# Antibody binding to an S-adenosylmethionine-dependent methyltransferase

The target is an S-adenosylmethionine-dependent methyltransferase from Alphaproteobacteria.

Target sequence: MTHVLTVIGKVCPTEHGFEIRIDEAFRQGLTGLEQFSHAFVLWLADRTDAPGTVPLTCPAPYTSSDQGVGVFASRSPDRPNPICFSAIAITGVDLKIGSITTPYIDTLPETPVIDIKPYFPASDLVSTAHIPAHFSHWPMSYEESALFDWSAEFR

Starting antibody Fv, numbered sequentially along each of its heavy and light chains: VH: EVQLVQSGAEVKKPGESLKISCKGSGYILMGERMGWVRQMPGKGLEWMGLIYPYASDTEYSPSFQGQVTISADKSITTAYLQWSSLKASDTAMYYCARRGGPLFGVFVSWGQGTLVTVSS VL: DIVMTQTPLSSPVTLGQPASISCRSSQSLQLNKFFTLLSWLQQRPGQPPRLLIYEVSNRLSGVPDRFSGSGAGTDFTLKISRVEAEDVGVYYCMQNLESPHTFGGGTKVEIK

The two are predicted to dock like this:
């Protein structure tokens, strides 16, 4: 069975960061979002490798381990449904033009956006979470990730 | 620990052109910007501008607009600062810096600096 | 342009004693009800600047806890509870609220 997702906007670079531009039909959905400091942006990783040939495993994608992983134990965009998400800090919301501004989002320009969800600590902060030990050197927060050199972590 | 490696010190005469570089140890992440900061001898820090390499989108401080060119090559993670005609008043240390995305535009990684000396 | 004024210009201090650096902005650095975009940098002699504190009071990983930031609106303070020899250098505040982004004039911390 196939389900249809609707693109609601796109990511646009600005002089001061980024704008997530929401199509007119969906702008009313932004009501109240300015009351949150952070959100998740769900986006499509389009223009990946050849369609229909997505492997379900990746041999040793991390430099910290020689083990292969399944796609669902990773955040690789190379997956059956290339739905990705990014945390953002919200610097502004303008309902009239459908604009959400942020200093940073880790997407290419013009990346299609399919959903936005506010960050809720009650749902989204897991204070007892554990990850595999070979990631013990990775940052433990969104803010600390800015200091870390990600270029040496992936094969 | 992102490493930013700048090109070496330059000794130039007024009127000469110059292009200095700043290369990241890995790739520039898709959402990251690179900036340039001037420090004149014995003086404080001055923000010159930023570039977003993936869109070649550049922002300049009004004090430096039209005085320098900021550019980048995103395929090799290198940013550039360029003068078409140097002046003695351009004598300074020039730093490149990487904006920390989650940290609201603060510079989290700094290059070692490139000393530019312009004298006759 | 937002003007950032630091005091003192020079802070000679006896080793092990506290130092306090003030930064005042010409307008509020509060972006919204959640964020105030003021940071502190350290520049040791002969070295590039180094980020110490972002968003007024948040220390970066690896910055000693003797460094603390505080303030709101237009008035901000960096404190070093016990100055060590490695703390010698020039400290700058920086605003990231609007372009052009601007720095304070610097405060030199030195051992007397």
């Amino acid at each position: 069975m196939t389900h249809v997702l609707t693109v609601i906007g796109k990511v646009c670079p600005t002089e001061h960061g980024f704008e997530i531009r929401i199509d007119e039909a969906f702008r009313q959905g932004l009501t109240g979002l300015e009351q949150f400091s952070h959100a998740f942006v769900l986006w499509l990783a389009d223009r990946t490798d050849a369609p229909g040939t997505v492997p379900l495993t990746c041999p040793a994608p991390y430099t910290s381990s020689d083990q292969g992983v399944g796609v669902f134990a990773s955040r690789s965009p190379d997956r059956p449904n290339p739905i990705c998400f990014s945390a953002i800090a919200i610097t502004g919301v303008d309902l009239k033009i459908g604009s959400i501004t942020t200093p940073y989002i880790d997407t290419l320009p013009e990346t299609p956006v399919i959903d936005i969800k506010p960050y809720f600590p009650a749902s989204d902060l897991v204070s007892t979470a554990h990850i595999p030990a070979h990631f013990s050197h990775w940052p433990m927060s969104y803010e600390e990730s800015a200091l870390f050199d990600w270029s040496a972590e992936f094969r | 620990e992102v490493q930013l490696v700048q090109s070496g010190a330059e000794v130039k005469k007024p009127g000469e052109s110059l292009k200095i570089s700043c290369k990241g140890s890995g790739y520039i992440l898709m959402g990251e910007r690179m900036g340039w900061v001037r420090q004149m001898p014995g003086k404080g820090l001055e923000w010159m501008g930023l570039i977003y390499p993936y869109a070649s989108d550049t922002e300049y401080s009004p004090s430096f607009q039209g005085q320098v060119t900021i550019s980048a090559d995103k395929s090799i993670t290198t940013a550039y600062l360029q003068w078409s005609s140097l002046k003695a008043s351009d004598t300074a240390m020039y730093y490149c810096a990487r904006r920390g995305g989650p940290l609201f535009g603060v510079f989290v990684s700094w290059g070692q600096g490139t000393l530019v000396t312009v004298s006759s | 342009d937002i003007v950032m004024t630091q005091t003192p210009l020079s802070s000679p201090v006896t080793l092990g004693q506290p130092a306090s650096i003030s930064c005042r902005s010409s307008q509020s650095l509060q972006l919204n009800k959640f964020f105030t975009l003021l940071s502190w940098l350290q520049q040791r002699p002969g070295q590039p600047p180094r980020l110490l504190i972002y968003e007024v009071s948040n220390r970066l990983s690896g910055v000693p806890d003797r460094f603390s930031g505080s303030g709101a609106g237009t008035d901000f303070t960096l404190k070093i509870s016990r100055v060590e020899a490695e703390d010698v250098g020039v400290y700058y505040c920086m605003q990231n609220l609007e372009s052009p982004h601007t720095f304070g004039g610097g405060t030199k911390v030195e051992i007397k």

All structures and binding effects here come from computation rather than measurement.

## The heavy-chain loops

Q: Following the swaps heavy Met30 to Arg, Tyr54 to Ile, Arg99 to Glu and Phe104 to Trp, how does binding compare with the starting design?

A: It is predicted to be better, and this mutant becomes the parent sequence. Heavy Arg30 keeps methionine's contact with target Leu108 but not Thr107, while position 54 moves from target Leu108 to Phe18, a suitably nonpolar partner for isoleucine. Heavy Trp104 covers target Ala89, Thr91 and Pro103 as phenylalanine does, and heavy Glu99 makes no lasting contact. No single swap can take the credit.

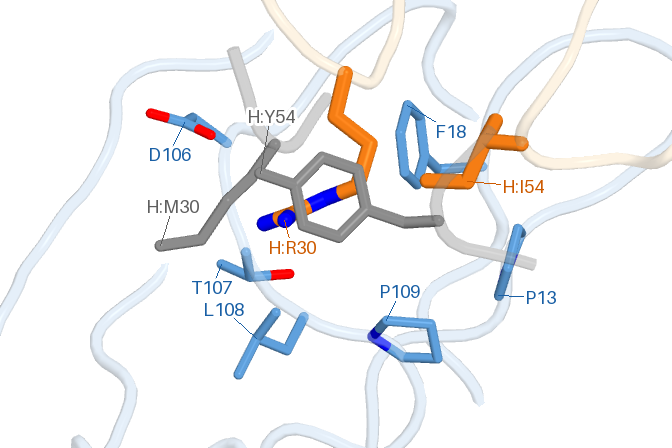
Heavy Met30 to Arg and Tyr54 to Ile near target Phe18, Asp106 and Leu108, with old side chains gray, new ones orange and target residues blue. Each close-up shows one of several predicted models, with close polar atoms joined by dashes; the text follows the consensus of the predictions, so the two can differ.

Q: What happens to binding when the binder carries heavy Ala55 to Arg and light Leu31 to Tyr?

A: It is predicted to deteriorate, so both are dropped. Heavy Arg55 reaches beyond alanine to hydrogen-bond with the target Pro13 backbone, and light Tyr31 stays against target Thr91. Heavy Tyr27 leaves target Ser151, but the contacts do not clearly explain the decline.

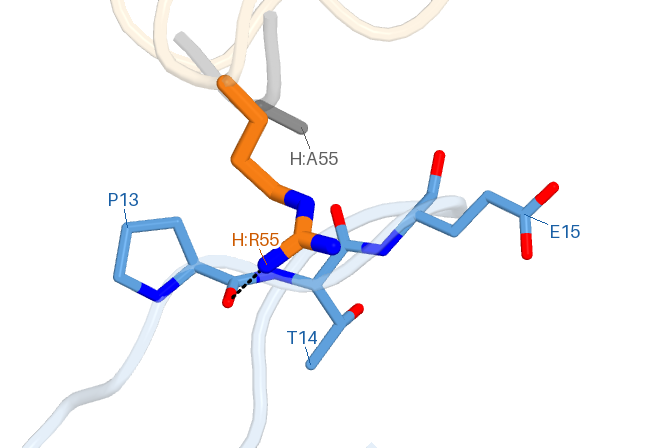
Heavy Ala55 to Arg beside target Pro13, Thr14 and Glu15.

## Light CDR1 and the wider interface

Q: Does light Phe35 to Met leave the target bound more firmly than the parent sequence does?

A: No, far less firmly in the prediction, so Phe35 stays. Its ring rests against target Ser37 and His38, whereas methionine only grazes target Thr91. A flexible chain apparently cannot replace that flat surface.

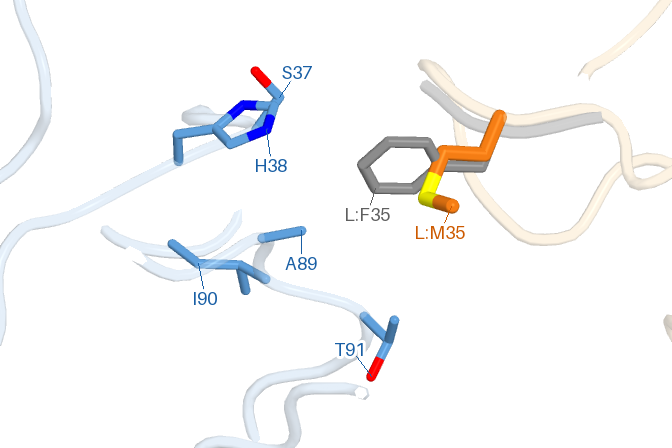
Light Phe35 to Met near target Ser37, His38 and Thr91.

Q: Do heavy Asp57 to Trp and Arg98 to Lys, with light Leu31 to Asp and Lys33 to Ile, make the binder stick better?

A: No, predicted binding stays roughly level, and none is kept. Heavy Trp57 gains packing against target Glu15, and heavy Lys98 preserves the hydrogen bond to the target Ala146 backbone. The light swaps loosen contact with target Thr91 and remove the bond to target Gln35. Gains and losses may cancel.

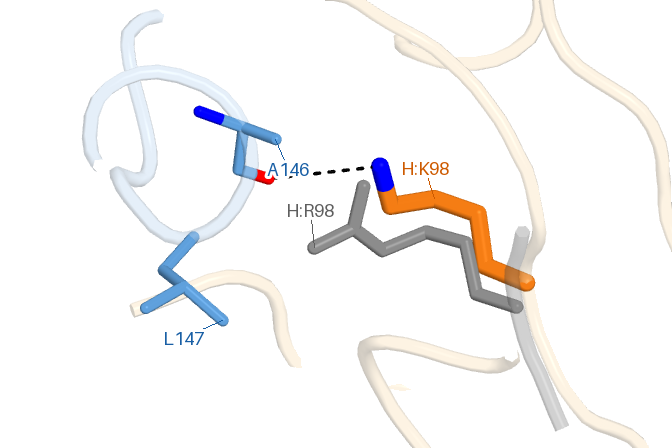
Heavy Arg98 to Lys beside target Ala146 and Leu147.

Q: Following light Lys33 to Leu, how does the mutant compare with the parent sequence?

A: It is predicted to bind worse and is set aside. Leucine's side chain cannot make lysine's hydrogen bond to target Gln35, a likely cause. Isoleucine also loses that bond in the previous mutant, where the accompanying swaps may compensate.

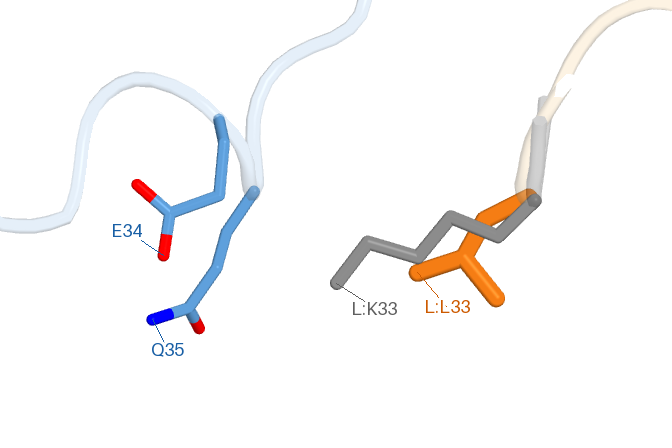
Light Lys33 to Leu beside target Glu34 and Gln35.

Q: What happens to binding with heavy Arg33 to Ile and light Ser61 to Asp?

A: It is expected to stay level, and the parent sequence stands. Heavy Arg33 only skims target Glu15 through Gly17 here, so little is lost. Light Asp61 adds a backbone hydrogen bond to target Glu144 but brings like charges together, possibly offsetting the gain.

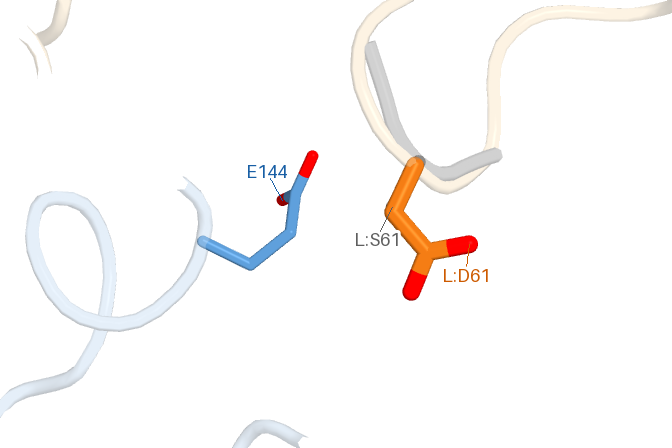
Light Ser61 to Asp beside target Glu144.

## Heavy CDR2 and the base of CDR3

Q: Does heavy Tyr52 to His leave the target more firmly bound?

A: Yes, modelled binding is firmer, and His52 joins the parent sequence. It keeps tyrosine's hydrogen bond to the target Gly17 backbone, also bonds to that of Thr14, and trades packing against target Glu15 for Phe18. The smaller, nitrogen-bearing ring seems better matched to this loop's exposed backbone.

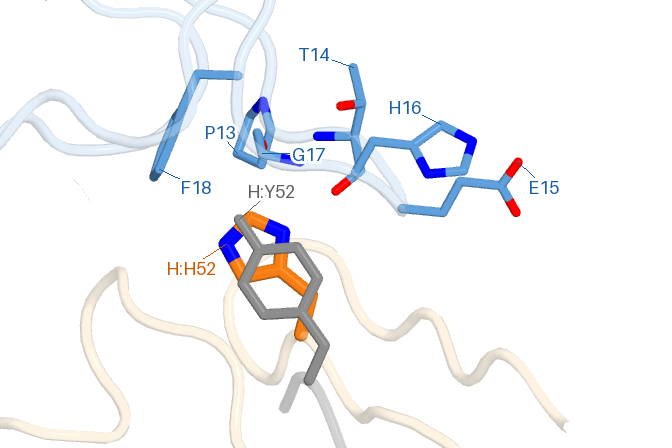
Heavy Tyr52 to His against the target loop from Pro13 to Phe18.

Q: Does heavy Arg98 to Tyr make the binder stick better?

A: No, predicted binding is worse, so Arg98 remains. Arginine hydrogen-bonds to the backbone of target Ala146, which tyrosine hardly contacts. Since lysine also makes this bond, a flexible, positive donor probably suits this end of the target helix.

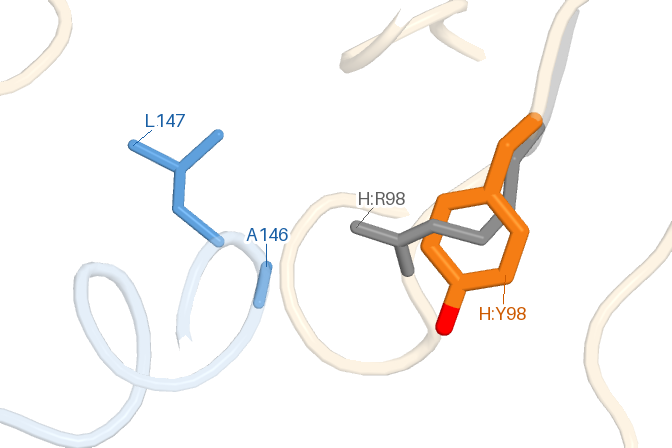
Heavy Arg98 to Tyr beside target Ala146 and Leu147.

## Loop contacts on both chains

Q: Following light Phe34 to Arg and Phe35 to Trp, how does binding compare with the parent sequence?

A: It is computed to be far worse, and neither is kept. Light Arg34 and Trp35 gain hydrogen bonds to the backbones of target Gln35 and Ile90, respectively. However, position 34 leaves target Ser37, and light Lys33 loses its bond to Gln35. The new bonds may not repay the disturbed fit.

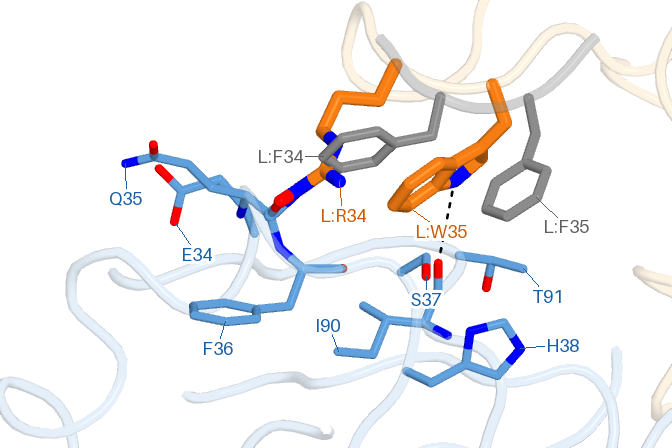
Light Phe34 to Arg and Phe35 to Trp near target Gln35, Ser37 and Ile90.

Q: What happens when the binder carries heavy Gly31 to Leu, Arg33 to Asn, Ile54 to Thr and Asp57 to Met?

A: Predicted binding deteriorates, so the mutant is dropped. Heavy Leu31 and Asn33 find no stable partner, and the bonds from heavy Arg33 and Asp57 to the target Glu15 backbone disappear. Heavy Thr54 retains target Pro109 but loses Pro13 and Phe18, suggesting that a small polar residue covers this nonpolar patch poorly.

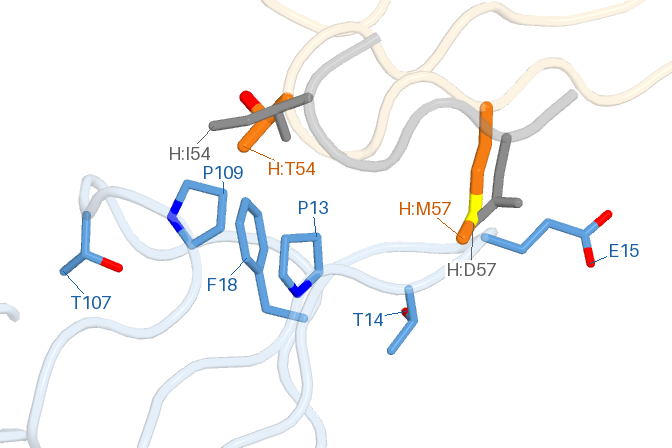
Heavy Ile54 to Thr and Asp57 to Met near target Pro13, Glu15, Phe18 and Pro109.

Q: Do heavy Arg33 to Ser, His52 to Thr, Gly101 to Phe and Leu103 to Arg leave the target more firmly bound?

A: No, far less firmly by prediction, and all are discarded. In the parent sequence, heavy Arg33 and His52 bond to the target's Thr14 to Gly17 loop, and heavy Leu103 lies against target Glu143 and Ala146. The mutant cannot be placed reliably on the target, so its contacts are unknown.

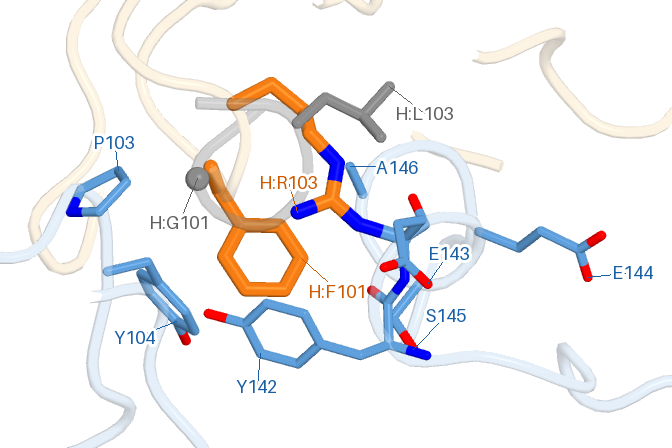
Heavy Leu103 to Arg and Gly101 to Phe near target Tyr104, Glu143 and Ala146.

Q: Does reverting heavy Trp104 to Phe make the binder stick better?

A: No, computed binding hardly changes, and Trp104 stays. The smaller ring keeps target Ala89 but gives up Ile90 and Thr91, so either aromatic seems adequate.

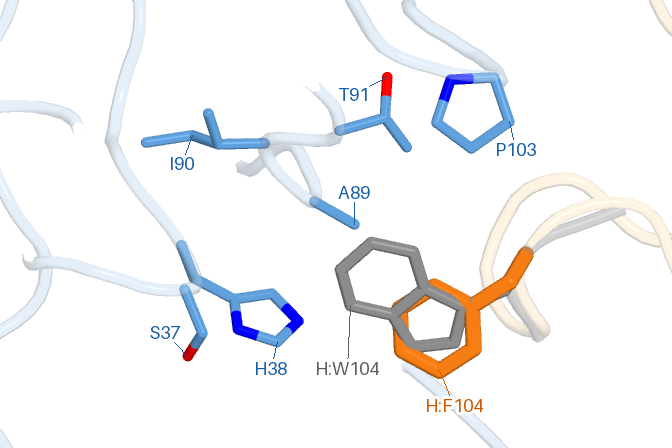
Heavy Trp104 to Phe near target Ala89, Ile90 and Thr91.

Q: Following heavy Arg33 to Lys and light Phe34 to Tyr, how does the mutant compare?

A: It is predicted to bind comparably, leaving the parent sequence unchanged. Heavy Lys33 bonds to the backbone of target His16 instead of Glu15. Light Tyr34 preserves the ring's contacts with target Gln35, Phe36 and Ser37, and adds a bond to the Gln35 backbone without evident benefit.

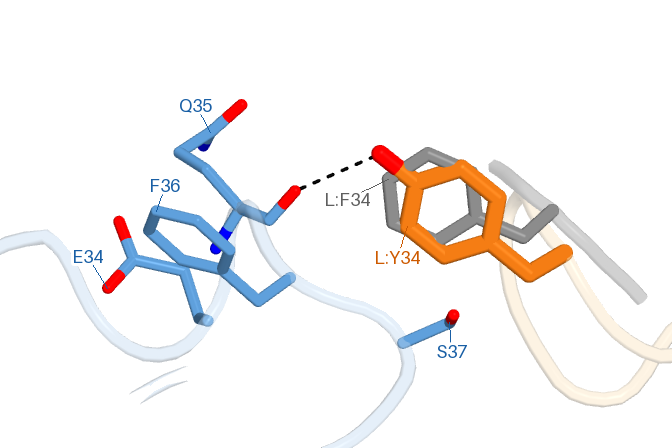
Light Phe34 to Tyr beside target Gln35, Phe36 and Ser37.

## Heavy CDR3 and the surrounding loops

Q: What happens to binding with heavy Glu59 to Tyr and Pro102 to Phe, plus light Leu31 to Asn and Asn32 to Trp?

A: It is predicted to deteriorate sharply, so none is kept. The aromatics all add contacts: heavy Tyr59 with target Glu15, heavy Phe102 with target Tyr104 and Ser145, and light Trp32 around target Thr91. Meanwhile, light Asn31 eases off Thr91 and heavy Asp57 loses Glu15. These contacts do not explain so large a drop, though losing proline's rigidity might contribute.

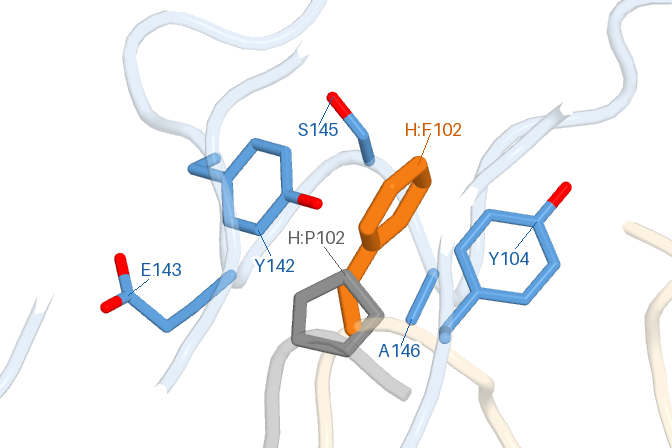
Heavy Pro102 to Phe near target Tyr104, Tyr142, Ser145 and Ala146.

Q: Do heavy Asp57 to Thr and Val108 to Phe leave the target more firmly bound?

A: Yes, predicted binding is firmer, and both enter the parent sequence. Heavy Thr57 gives up a hydrogen bond to the target Glu15 backbone but stays against that residue without a like charge. Heavy Phe108 extends valine's contact with target Leu147 to Ala146. Reduced repulsion, broader nonpolar packing or both could be responsible.

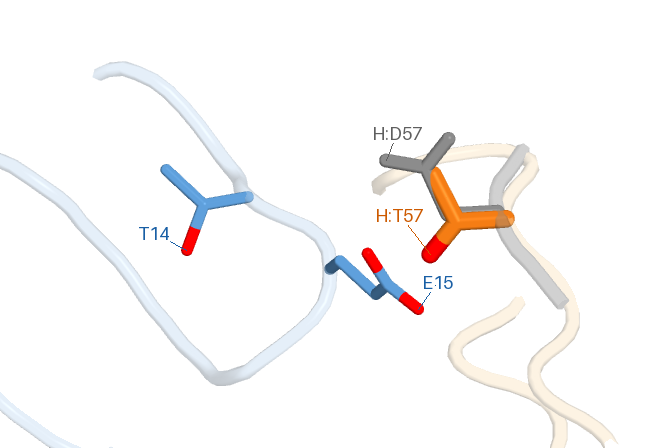
Heavy Asp57 to Thr beside target Thr14 and Glu15.

Q: Does heavy Trp104 to Arg, with light Leu31 to His, Phe34 to His and Tyr54 to Val, make the binder stick better?

A: No, predicted binding is far worse, and the parent sequence stands. No dependable bound structure emerges. Polar replacements may spoil the packing of heavy Trp104 and light Leu31 around target Thr91, and of light Phe34 along target Gln35 to Ser37.

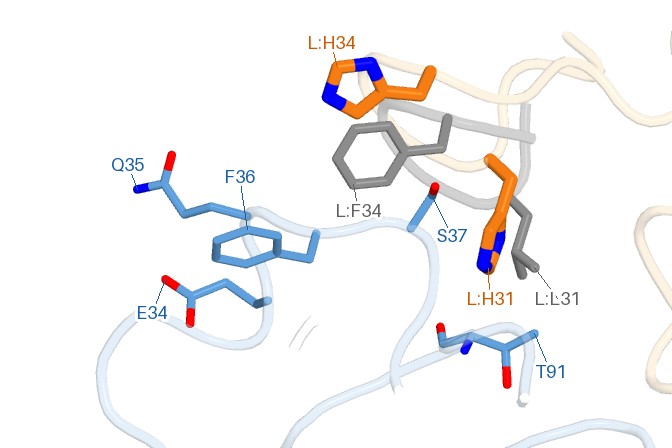
Light Phe34 to His and Leu31 to His, laid onto the parent sequence's pose near target Gln35, Ser37 and Thr91.

Q: Following heavy Gly100 to Ile and light Leu31 to Ser, how does binding compare?

A: It is computed to be far worse, so both are dropped. Heavy Ile100 gains target Ala146, but light Ser31 loses target Thr91, heavy Pro102 loses target Tyr104, and heavy Trp104 loses target Ala89. Replacing glycine may distort the loop, although neither swap is tested alone.

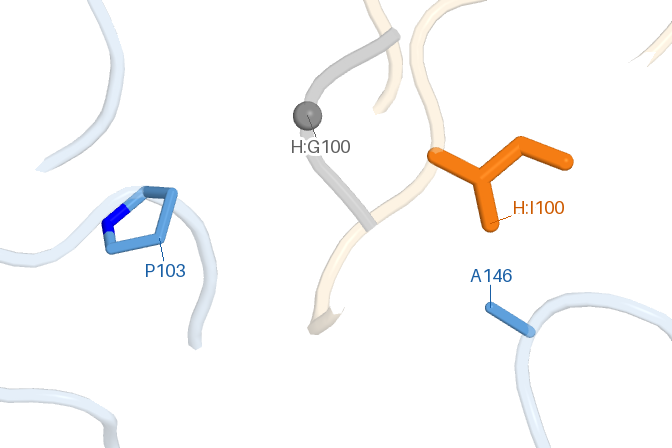
Heavy Gly100 to Ile near target Pro103 and Ala146.

## The whole interface

The best design carries heavy Met30 to Arg, Tyr52 to His, Tyr54 to Ile, Asp57 to Thr, Arg99 to Glu, Phe104 to Trp and Val108 to Phe, with the light chain unchanged. It is predicted to bind far better than the start, through a confidently modelled interface.

Final sequence: VH: EVQLVQSGAEVKKPGESLKISCKGSGYILRGERMGWVRQMPGKGLEWMGLIHPIASTTEYSPSFQGQVTISADKSITTAYLQWSSLKASDTAMYYCAREGGPLWGVFFSWGQGTLVTVSS VL: DIVMTQTPLSSPVTLGQPASISCRSSQSLQLNKFFTLLSWLQQRPGQPPRLLIYEVSNRLSGVPDRFSGSGAGTDFTLKISRVEAEDVGVYYCMQNLESPHTFGGGTKVEIK

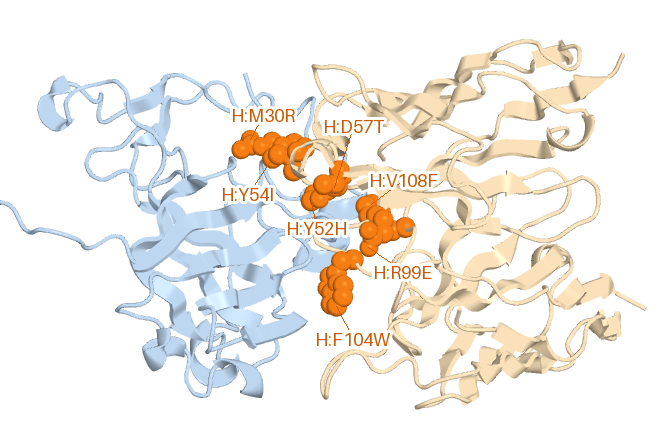
The final complex, with the target pale blue, the binder pale orange and side chains that differ from the start as orange spheres.

Single swaps give the clearest guidance. The predictions favor histidine at heavy 52 for the target's Thr14 to Phe18 loop, and a positive donor at heavy 98 for the target Ala146 backbone. They also favor lysine at light 33 for target Gln35, and phenylalanine at light 35 for target Ser37 and His38. Either Phe or Trp serves at heavy 104, against target Ala89.

Less certainly, combined swaps favor nonpolar heavy Ile54 against target Pro13, Phe18 and Pro109, uncharged heavy Thr57 beside target Glu15, and aromatic heavy Phe108 over target Ala146 and Leu147. They also support Phe or Tyr at light 34, and heavy Arg30, which forms a salt bridge with target Asp106 in the final model.

The predictions argue against trading aromatic packing for charged side chains and, tentatively, against bulky replacements for heavy Gly100, Gly101 or Pro102. Extra contacts alone do not reliably improve predicted binding to this target.